The target is ORF26 from Fowl aviadenovirus A.

Target sequence: MLPPIGCDRLPEFDVVCPRDWIGFQSKCYYFSESESNWSEAEKFCRQQEAELAVPRSEEEKEFLLRQCGTGTNWLGVTRKSKDGADWVDASYDDYVPWYEIRGGGDCVYLNGDRVTSAYCDTQKLFVCSCQDSYSYWLENK

Starting minibinder: SEDEAALRLFEILESAPPEEVKDRVSPAELRWLERLSRGEASEELGERLRRVVERVRERNVERAASSPDRRVLRAFLRFATALYERGKARLEAR

Folding the sequences together gives this model.
Amino acid sequence: MLPPIGCDRLPEFDVVCPRDWIGFQSKCYYFSESESNWSEAEKFCRQQEAELAVPRSEEEKEFLLRQCGTGTNWLGVTRKSKDGADWVDASYDDYVPWYEIRGGGDCVYLNGDRVTSAYCDTQKLFVCSCQDSYSYWLENK
Amino acid sequence: SEDEAALRLFEILESAPPEEVKDRVSPAELRWLERLSRGEASEELGERLRRVVERVRERNVERAASSPDRRVLRAFLRFATALYERGKARLEAR
Repeated sequence: MLPPIGCDRLPEFDVVCPRDWIGFQSKCYYFSESESNWSEAEKFCRQQEAELAVPRSEEEKEFLLRQCGTGTNWLGVTRKSKDGADWVDASYDDYVPWYEIRGGGDCVYLNGDRVTSAYCDTQKLFVCSCQDSYSYWLENK
Repeated sequence: SEDEAALRLFEILESAPPEEVKDRVSPAELRWLERLSRGEASEELGERLRRVVERVRERNVERAASSPDRRVLRAFLRFATALYERGKARLEAR
């Protein structure tokens, strides 16, 4: 229970995201309206001080799948080595999915109700994510 | 007063080095930003915030990704911008 208004406590904000970004669980997401290959999508997200989205929980994965609908959207997950079974996230840290990633490609994307891999040069929509700016600021003070 | 909180925020953003901004921003400045986001702040002060944020962002554009203190500052600037835009949309709806 929060103290009454008027105490010198920091205000609480709901997830605060830039215009056209969608908030979920302290993160902000941008769902692109234009298609690109994986590398171009990654660069676009970095230019926004974000990264291609990487599912970290079942709730987040379900949110992303719901938002993408019938579209196909790149994620920030890539195969660690060609033809291997291991994955890395956008920071090149090991990523161990709790869910099946289908396909034999090197770049991962959302595809309807599942997560799939494809050749990285194919054209797809994409999803960027970042921590919401207020939460990031609070955690790093 | 709320005008005083806004003016302190502008001074902090314009004059403090990136590593000091976090410690100098108080609940009063954040409460003013909350009112700004609701369309309850002066349009003049809101536009001034936008200009201040733009200047500070330009001053810090280089190496933003490589400096922890600059990344934290940029997060605050994005937050302030989002609140300004939210409030402006509410004022335009009037």

All structures and outcomes below come from computational prediction, and none was measured in an assay.

## Mutant 1

Changing R to W at position 86 of the binder was predicted to be severely damaging. R86, on helix 5, had only grazed target V15 and V16. The mutant could not be placed on the target reliably, and such light original contact did not explain the loss.

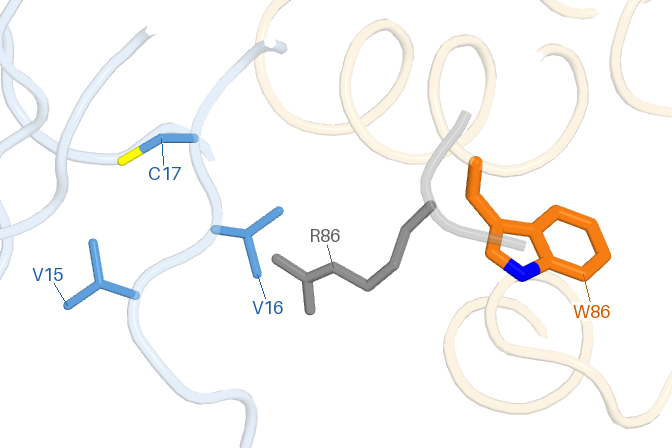
R to W at position 86, overlaid on the earlier pose near V15, V16 and C17, with the old side chain gray, the new one orange and target residues blue. Here and below, any dashes link polar atoms that lie close in one sampled model; the text counts only contacts that most of the models share.

## Mutant 2

With L to M at position 83, computed binding rose sharply, and this mutant became the running best. Both side chains packed from helix 5 against target F13 and V16, but the flexible, unbranched methionine may have fitted this hydrophobic patch better. Elsewhere, binder R78 gained contact with target E49, while binder L30 lost contact with target W137.

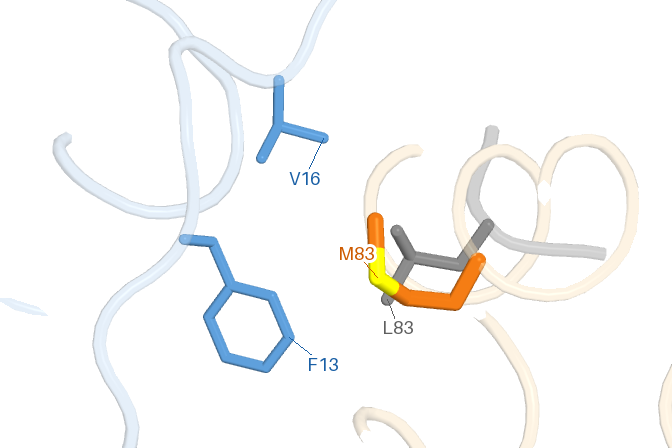
L to M at position 83, with target F13 and V16.

## Mutant 3

Replacing K with L at position 22 was predicted to destabilize the complex greatly. From helix 2, K22 had lain against target W137 and K141 and hydrogen-bonded to the backbone of N140 and K141. Leucine cannot form those side-chain bonds, but no dependable pose emerged to show whether that was the cause.

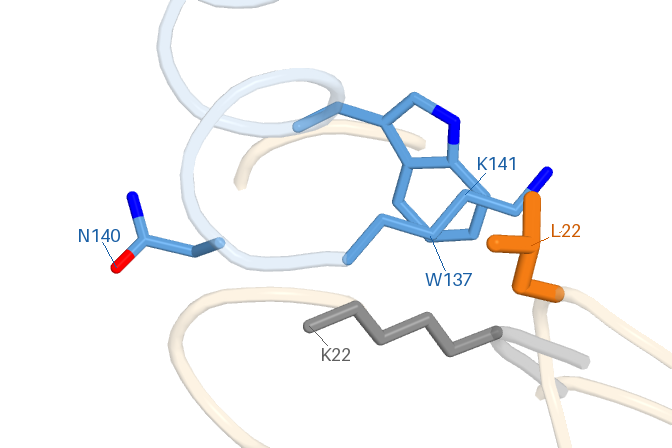
K to L at position 22, overlaid on the earlier pose near target W137, N140 and K141.

## Mutant 4

The mutation R to Y at position 71, in helix 5, underperformed badly in silico. Tyrosine touched target E49 and Y136 but lacked the arginine's hydrogen bond to the E49 backbone. Binder V72, R78 and F79 also lost contacts, although L30 and E34 gained some. A positive, flexible side chain probably suited the acidic E49 better.

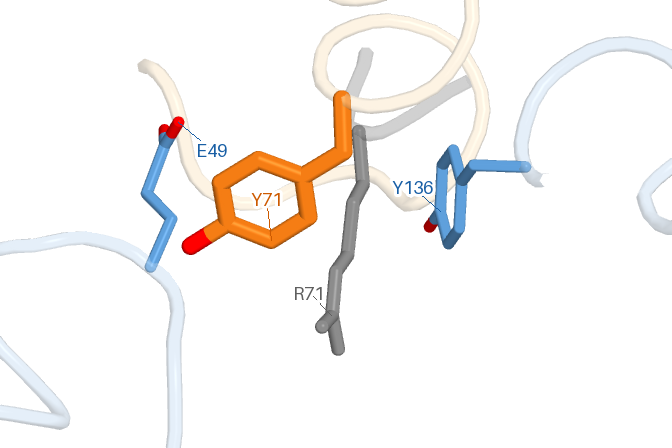
R to Y at position 71, with target E49 and Y136.

## Mutant 5

Computed binding fell steeply with M to Q at position 83, and the binding mode became uncertain. Glutamine is close to methionine in length, so the likely problem was its polar amide facing target F13 and V16.

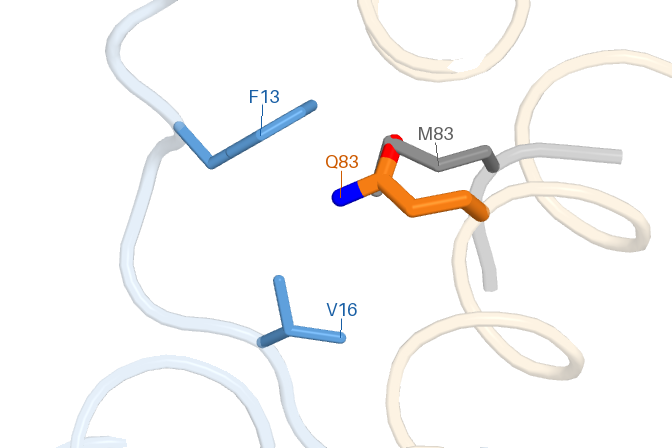
M to Q at position 83, with target F13 and V16.

## Mutant 6

Together, R to L at position 31 and F to Y at position 79 were predicted to be highly damaging, and no credible pose resulted. R31, on helix 3, had formed a salt bridge with target D8, while F79, on helix 5, had nestled among target F13, V16, S133 and Y134. Either the lost charge or the added hydroxyl could have been responsible.

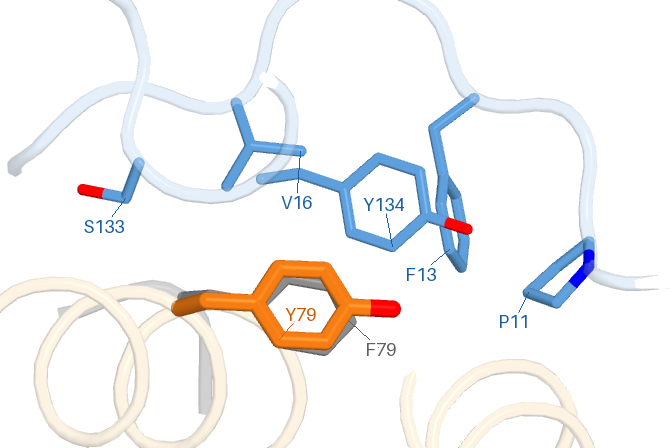
F to Y at position 79, with target P11, F13, V16, S133 and Y134.

## Mutant 7

The mutant carrying P to M at position 27 underperformed the running best in silico. On helix 3, proline had contacted target D8 and L10, whereas methionine met R9 and L10. Binder L30 and E34 gained contacts, but R74 and R78 lost packing with target E49, and F79 with target V16. Removing the rigid proline may have shifted how the binder sat.

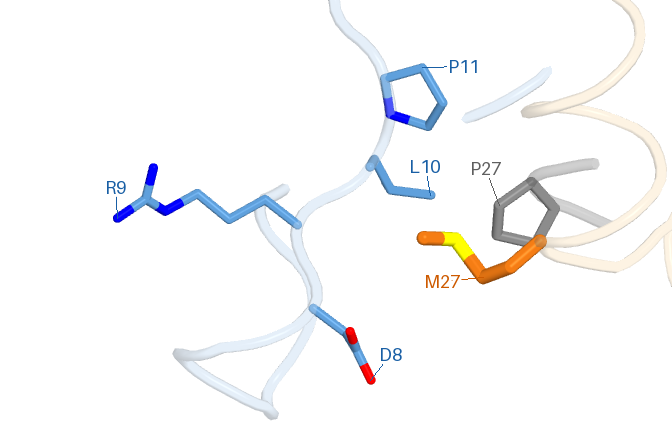
P to M at position 27, with target D8, R9, L10 and P11.

## Mutant 8

Changing A to V at position 82 was predicted to stabilize the complex, and the mutation was carried forward. Alanine on helix 5 had scarcely reached target V16 and C17. Valine packed against V16, presumably filling space at the edge of the hydrophobic patch.

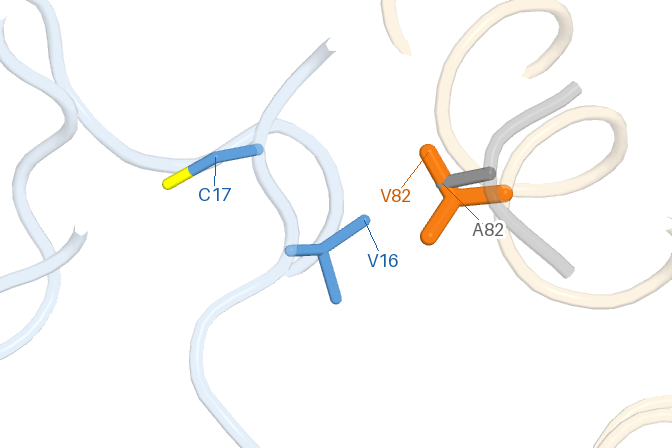
A to V at position 82, with target V16 and C17.

## Mutant 9

With A to L at position 75, computed binding dropped heavily. A75, on helix 5, had rested against target Y136. The mutant had no trustworthy pose, but a plausible reading is that leucine was too bulky for so close an approach to the target helix.

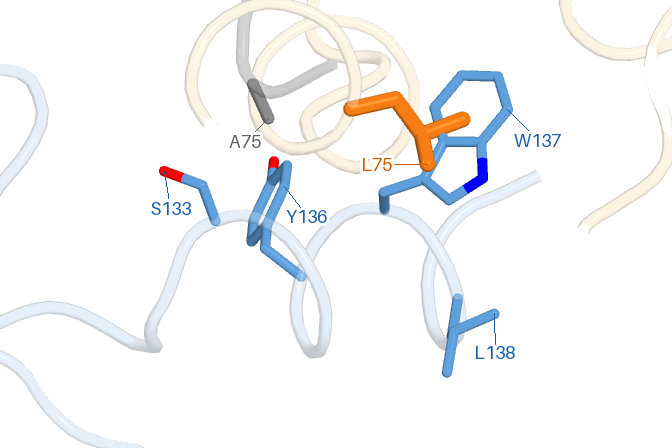
A to L at position 75, overlaid on the earlier pose near target S133, Y136, W137 and L138.

## Mutant 10

Combining E to L at position 34 with R to N at position 78 outperformed the running best in silico, and both mutations were kept. On helix 3, L34 packed against target F13 as the glutamate had, offering the ring a nonpolar partner. On helix 5, N78 only brushed target S133, giving up the arginine's salt bridge to E49. Binder R71 now bridged to E49 and lost a hydrogen bond to target Y136. Neither mutation was tested alone, so the gain belonged to the pair.

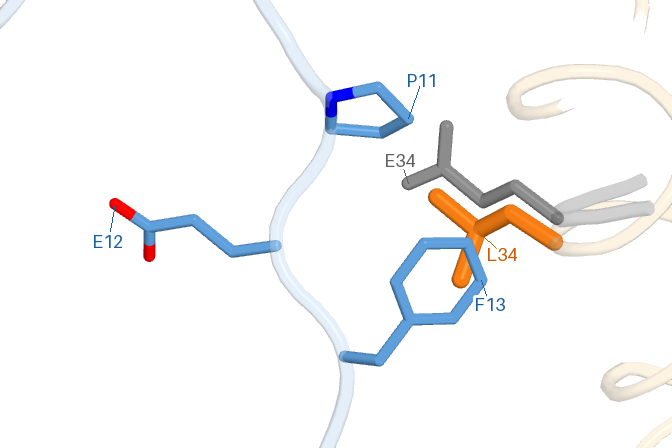
E to L at position 34, with target P11, E12 and F13.

## Mutant 11

Pairing K to W at position 22 with R to A at position 31 was predicted to destabilize the complex. K22 had by now been packing against target W137 and L138 and hydrogen-bonding to the backbone of W137, L138 and N140. Tryptophan lay against W137 and K141 without those bonds, and A31 retained little of the arginine's contact with target P11. Either change may have contributed.

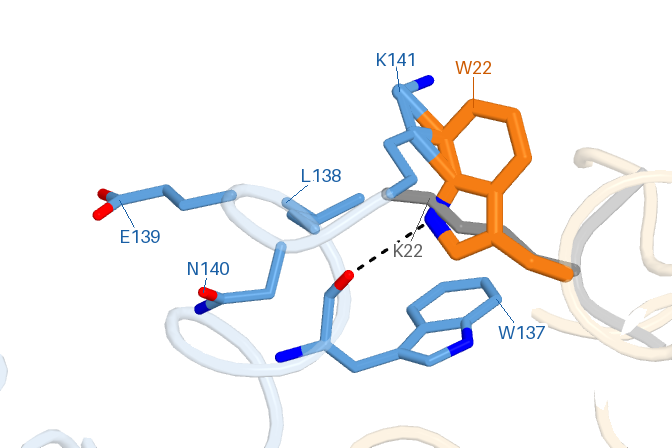
K to W at position 22, with target W137, L138, E139, N140 and K141.

## Mutant 12

The mutation M to N at position 83 lowered computed binding drastically. The shorter asparagine still touched target F13 but no longer reached V16. Among other shifts, binder R71 traded its salt bridge with target E49 for hydrogen bonds, and F79 lost contact with target S133. As with glutamine, an amide appeared ill suited to this nonpolar site.

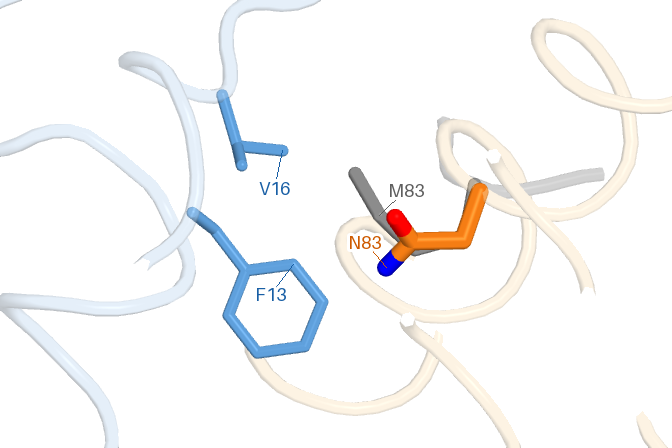
M to N at position 83, with target F13 and V16.

## Mutant 13

Replacing V with I at position 82 was predicted to be tolerated, with no clear gain, so valine stayed. Isoleucine extended the packing from target V16 to C17 and P18, while binder R71 lost packing with target E49. Reaching V16 seemed sufficient here.

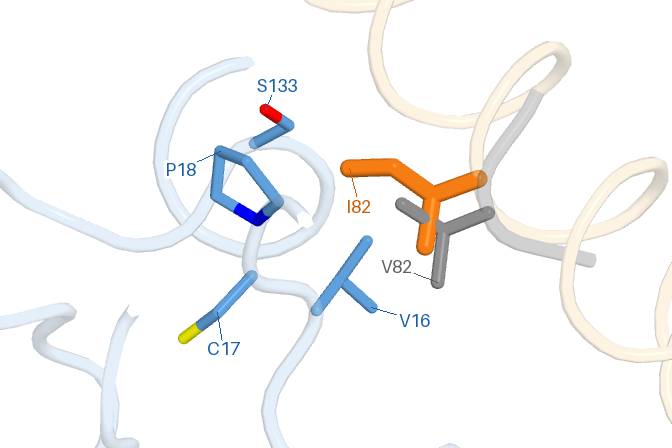
V to I at position 82, with target V16, C17, P18 and S133.

## Mutant 14

With F to A at position 79, the complex was predicted to be strongly destabilized, and its arrangement was unresolved. The ring had linked the target's loop residues F13 and V16 with its helical residues S133 and Y134. A methyl group probably left that central space unfilled.

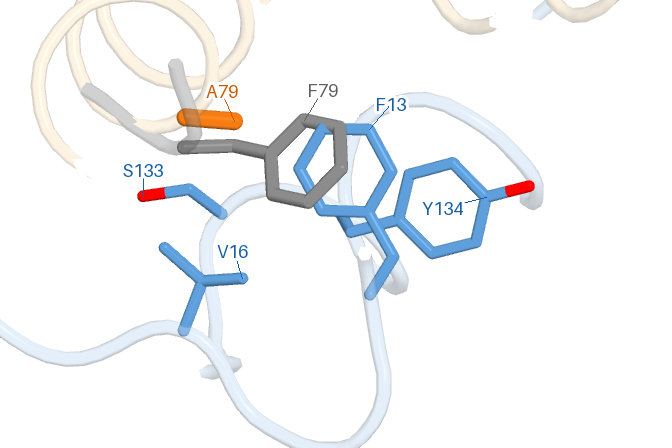
F to A at position 79, with target F13, V16, S133 and Y134.

## Mutant 15

Computed binding went down with F to I at position 76, in helix 5. Both residues contacted target W137, but the flat aromatic ring may have matched tryptophan better. Binder K22 also lost packing with W137 and its bonds to the backbone of W137 and L138, although its own backbone gained a bond to W137.

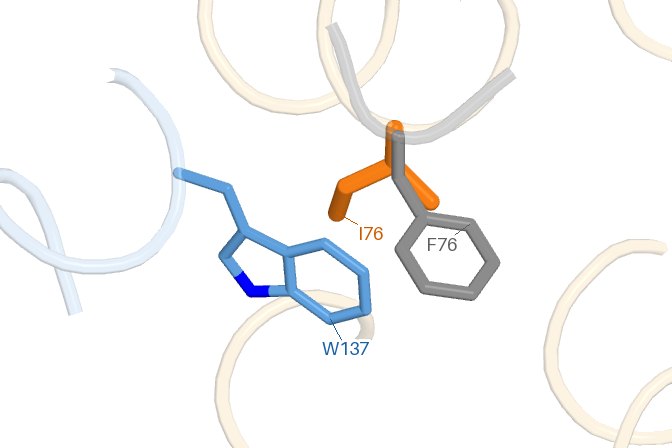
F to I at position 76, with target W137.

## Mutant 16

The combination of L to F at position 30 and F to Y at position 79 underperformed severely in silico and yielded no reliable complex. L30, on helix 3, had fitted among target P11, Y134 and W137, where a ring might have been crowded. Y79 had also appeared in mutant 6, casting suspicion on its hydroxyl, but it was never tested alone.

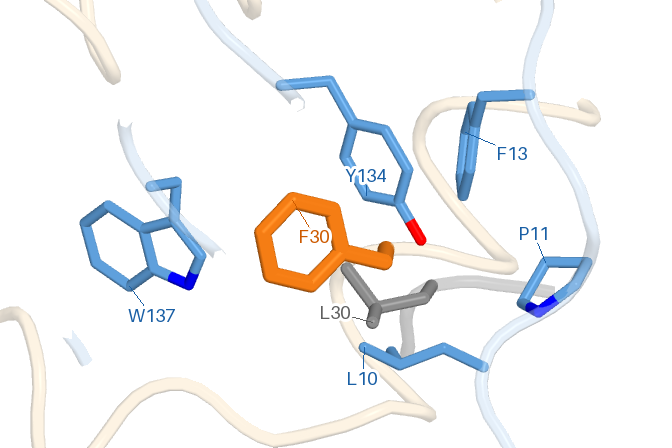
L to F at position 30, with target L10, P11, F13, Y134 and W137.

## Mutant 17

Changing K to I at position 22 left computed binding essentially level, and the mutation was not adopted. Isoleucine contacted only target K141, while binder V72 gained contact with target W137. The lysine's hydrogen bonds therefore appeared dispensable in this background. The contacts did not explain why leucine had fared so poorly in an earlier one.

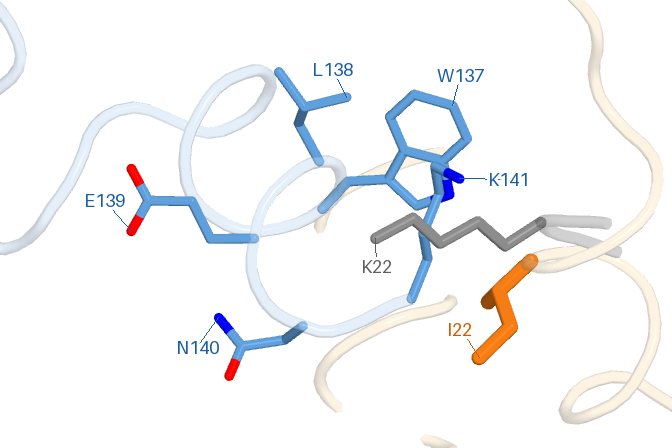
K to I at position 22, with target W137, L138, E139, N140 and K141.

## Mutant 18

The mutation R to W at position 31 was predicted to be neutral, and arginine was retained. R31 had touched target P11, whereas tryptophan spread over P3, P4, L10 and P11 and hydrogen-bonded to the R9 backbone. Binder L34 also reached P11. The broader contact brought no clear predicted benefit.

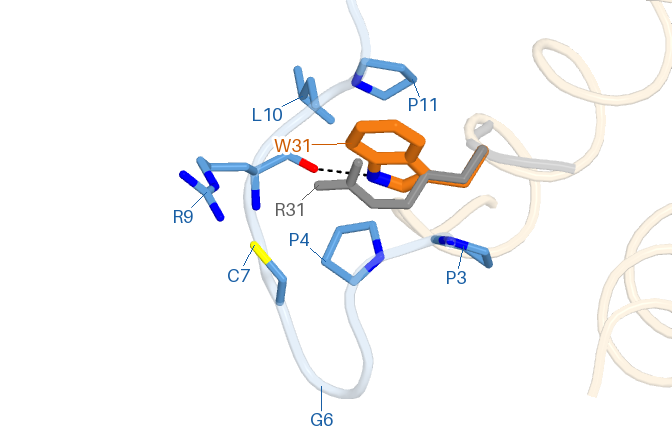
R to W at position 31, with target P3, P4, G6, C7, R9, L10 and P11.

## Final design and target preferences

Mutant 10 was the best design overall and far outperformed the start in silico, with a confidently predicted interface. It carried E to L at position 34, R to N at position 78, A to V at position 82 and L to M at position 83.

Final sequence: SEDEAALRLFEILESAPPEEVKDRVSPAELRWLLRLSRGEASEELGERLRRVVERVRERNVERAASSPDRRVLRAFLNFATVMYERGKARLEAR

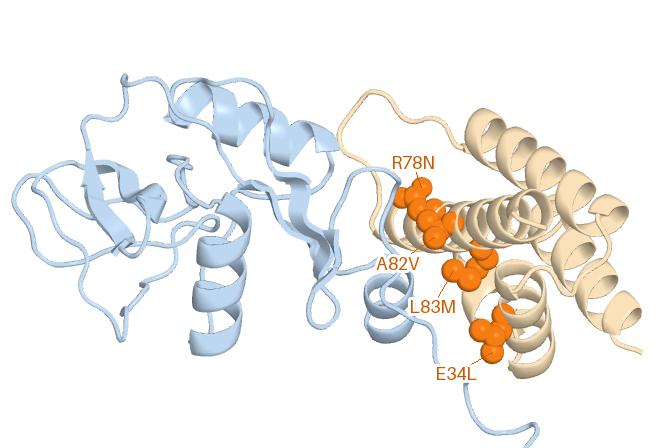
The final complex, with the target pale blue, the binder pale orange and side chains that differ from the start as orange spheres.

The predictions favored a hydrophobic face on binder helices 3 and 5. Against target F13 and V16, they favored phenylalanine at position 79 and methionine at 83, with valine or isoleucine at 82 covering V16. Leucine at 34 also met F13, though its support came only jointly with asparagine at 78. Around target Y134, Y136 and W137, the preferred design kept leucine at 30, a small alanine at 75 and an aromatic ring at 76. Arginines at 71 and 74 supplied positive charge to target E49.

The predictions argued against polar amides at binder position 83, alanine at 79, leucine at 75, isoleucine at 76, tyrosine at 71, tryptophan at 86, methionine at 27 and leucine at 22, with tyrosine at 79 remaining suspect. Extra reach at positions 31 and 82 offered no clear advantage, suggesting that fit at the hydrophobic center mattered more than added contact around its rim.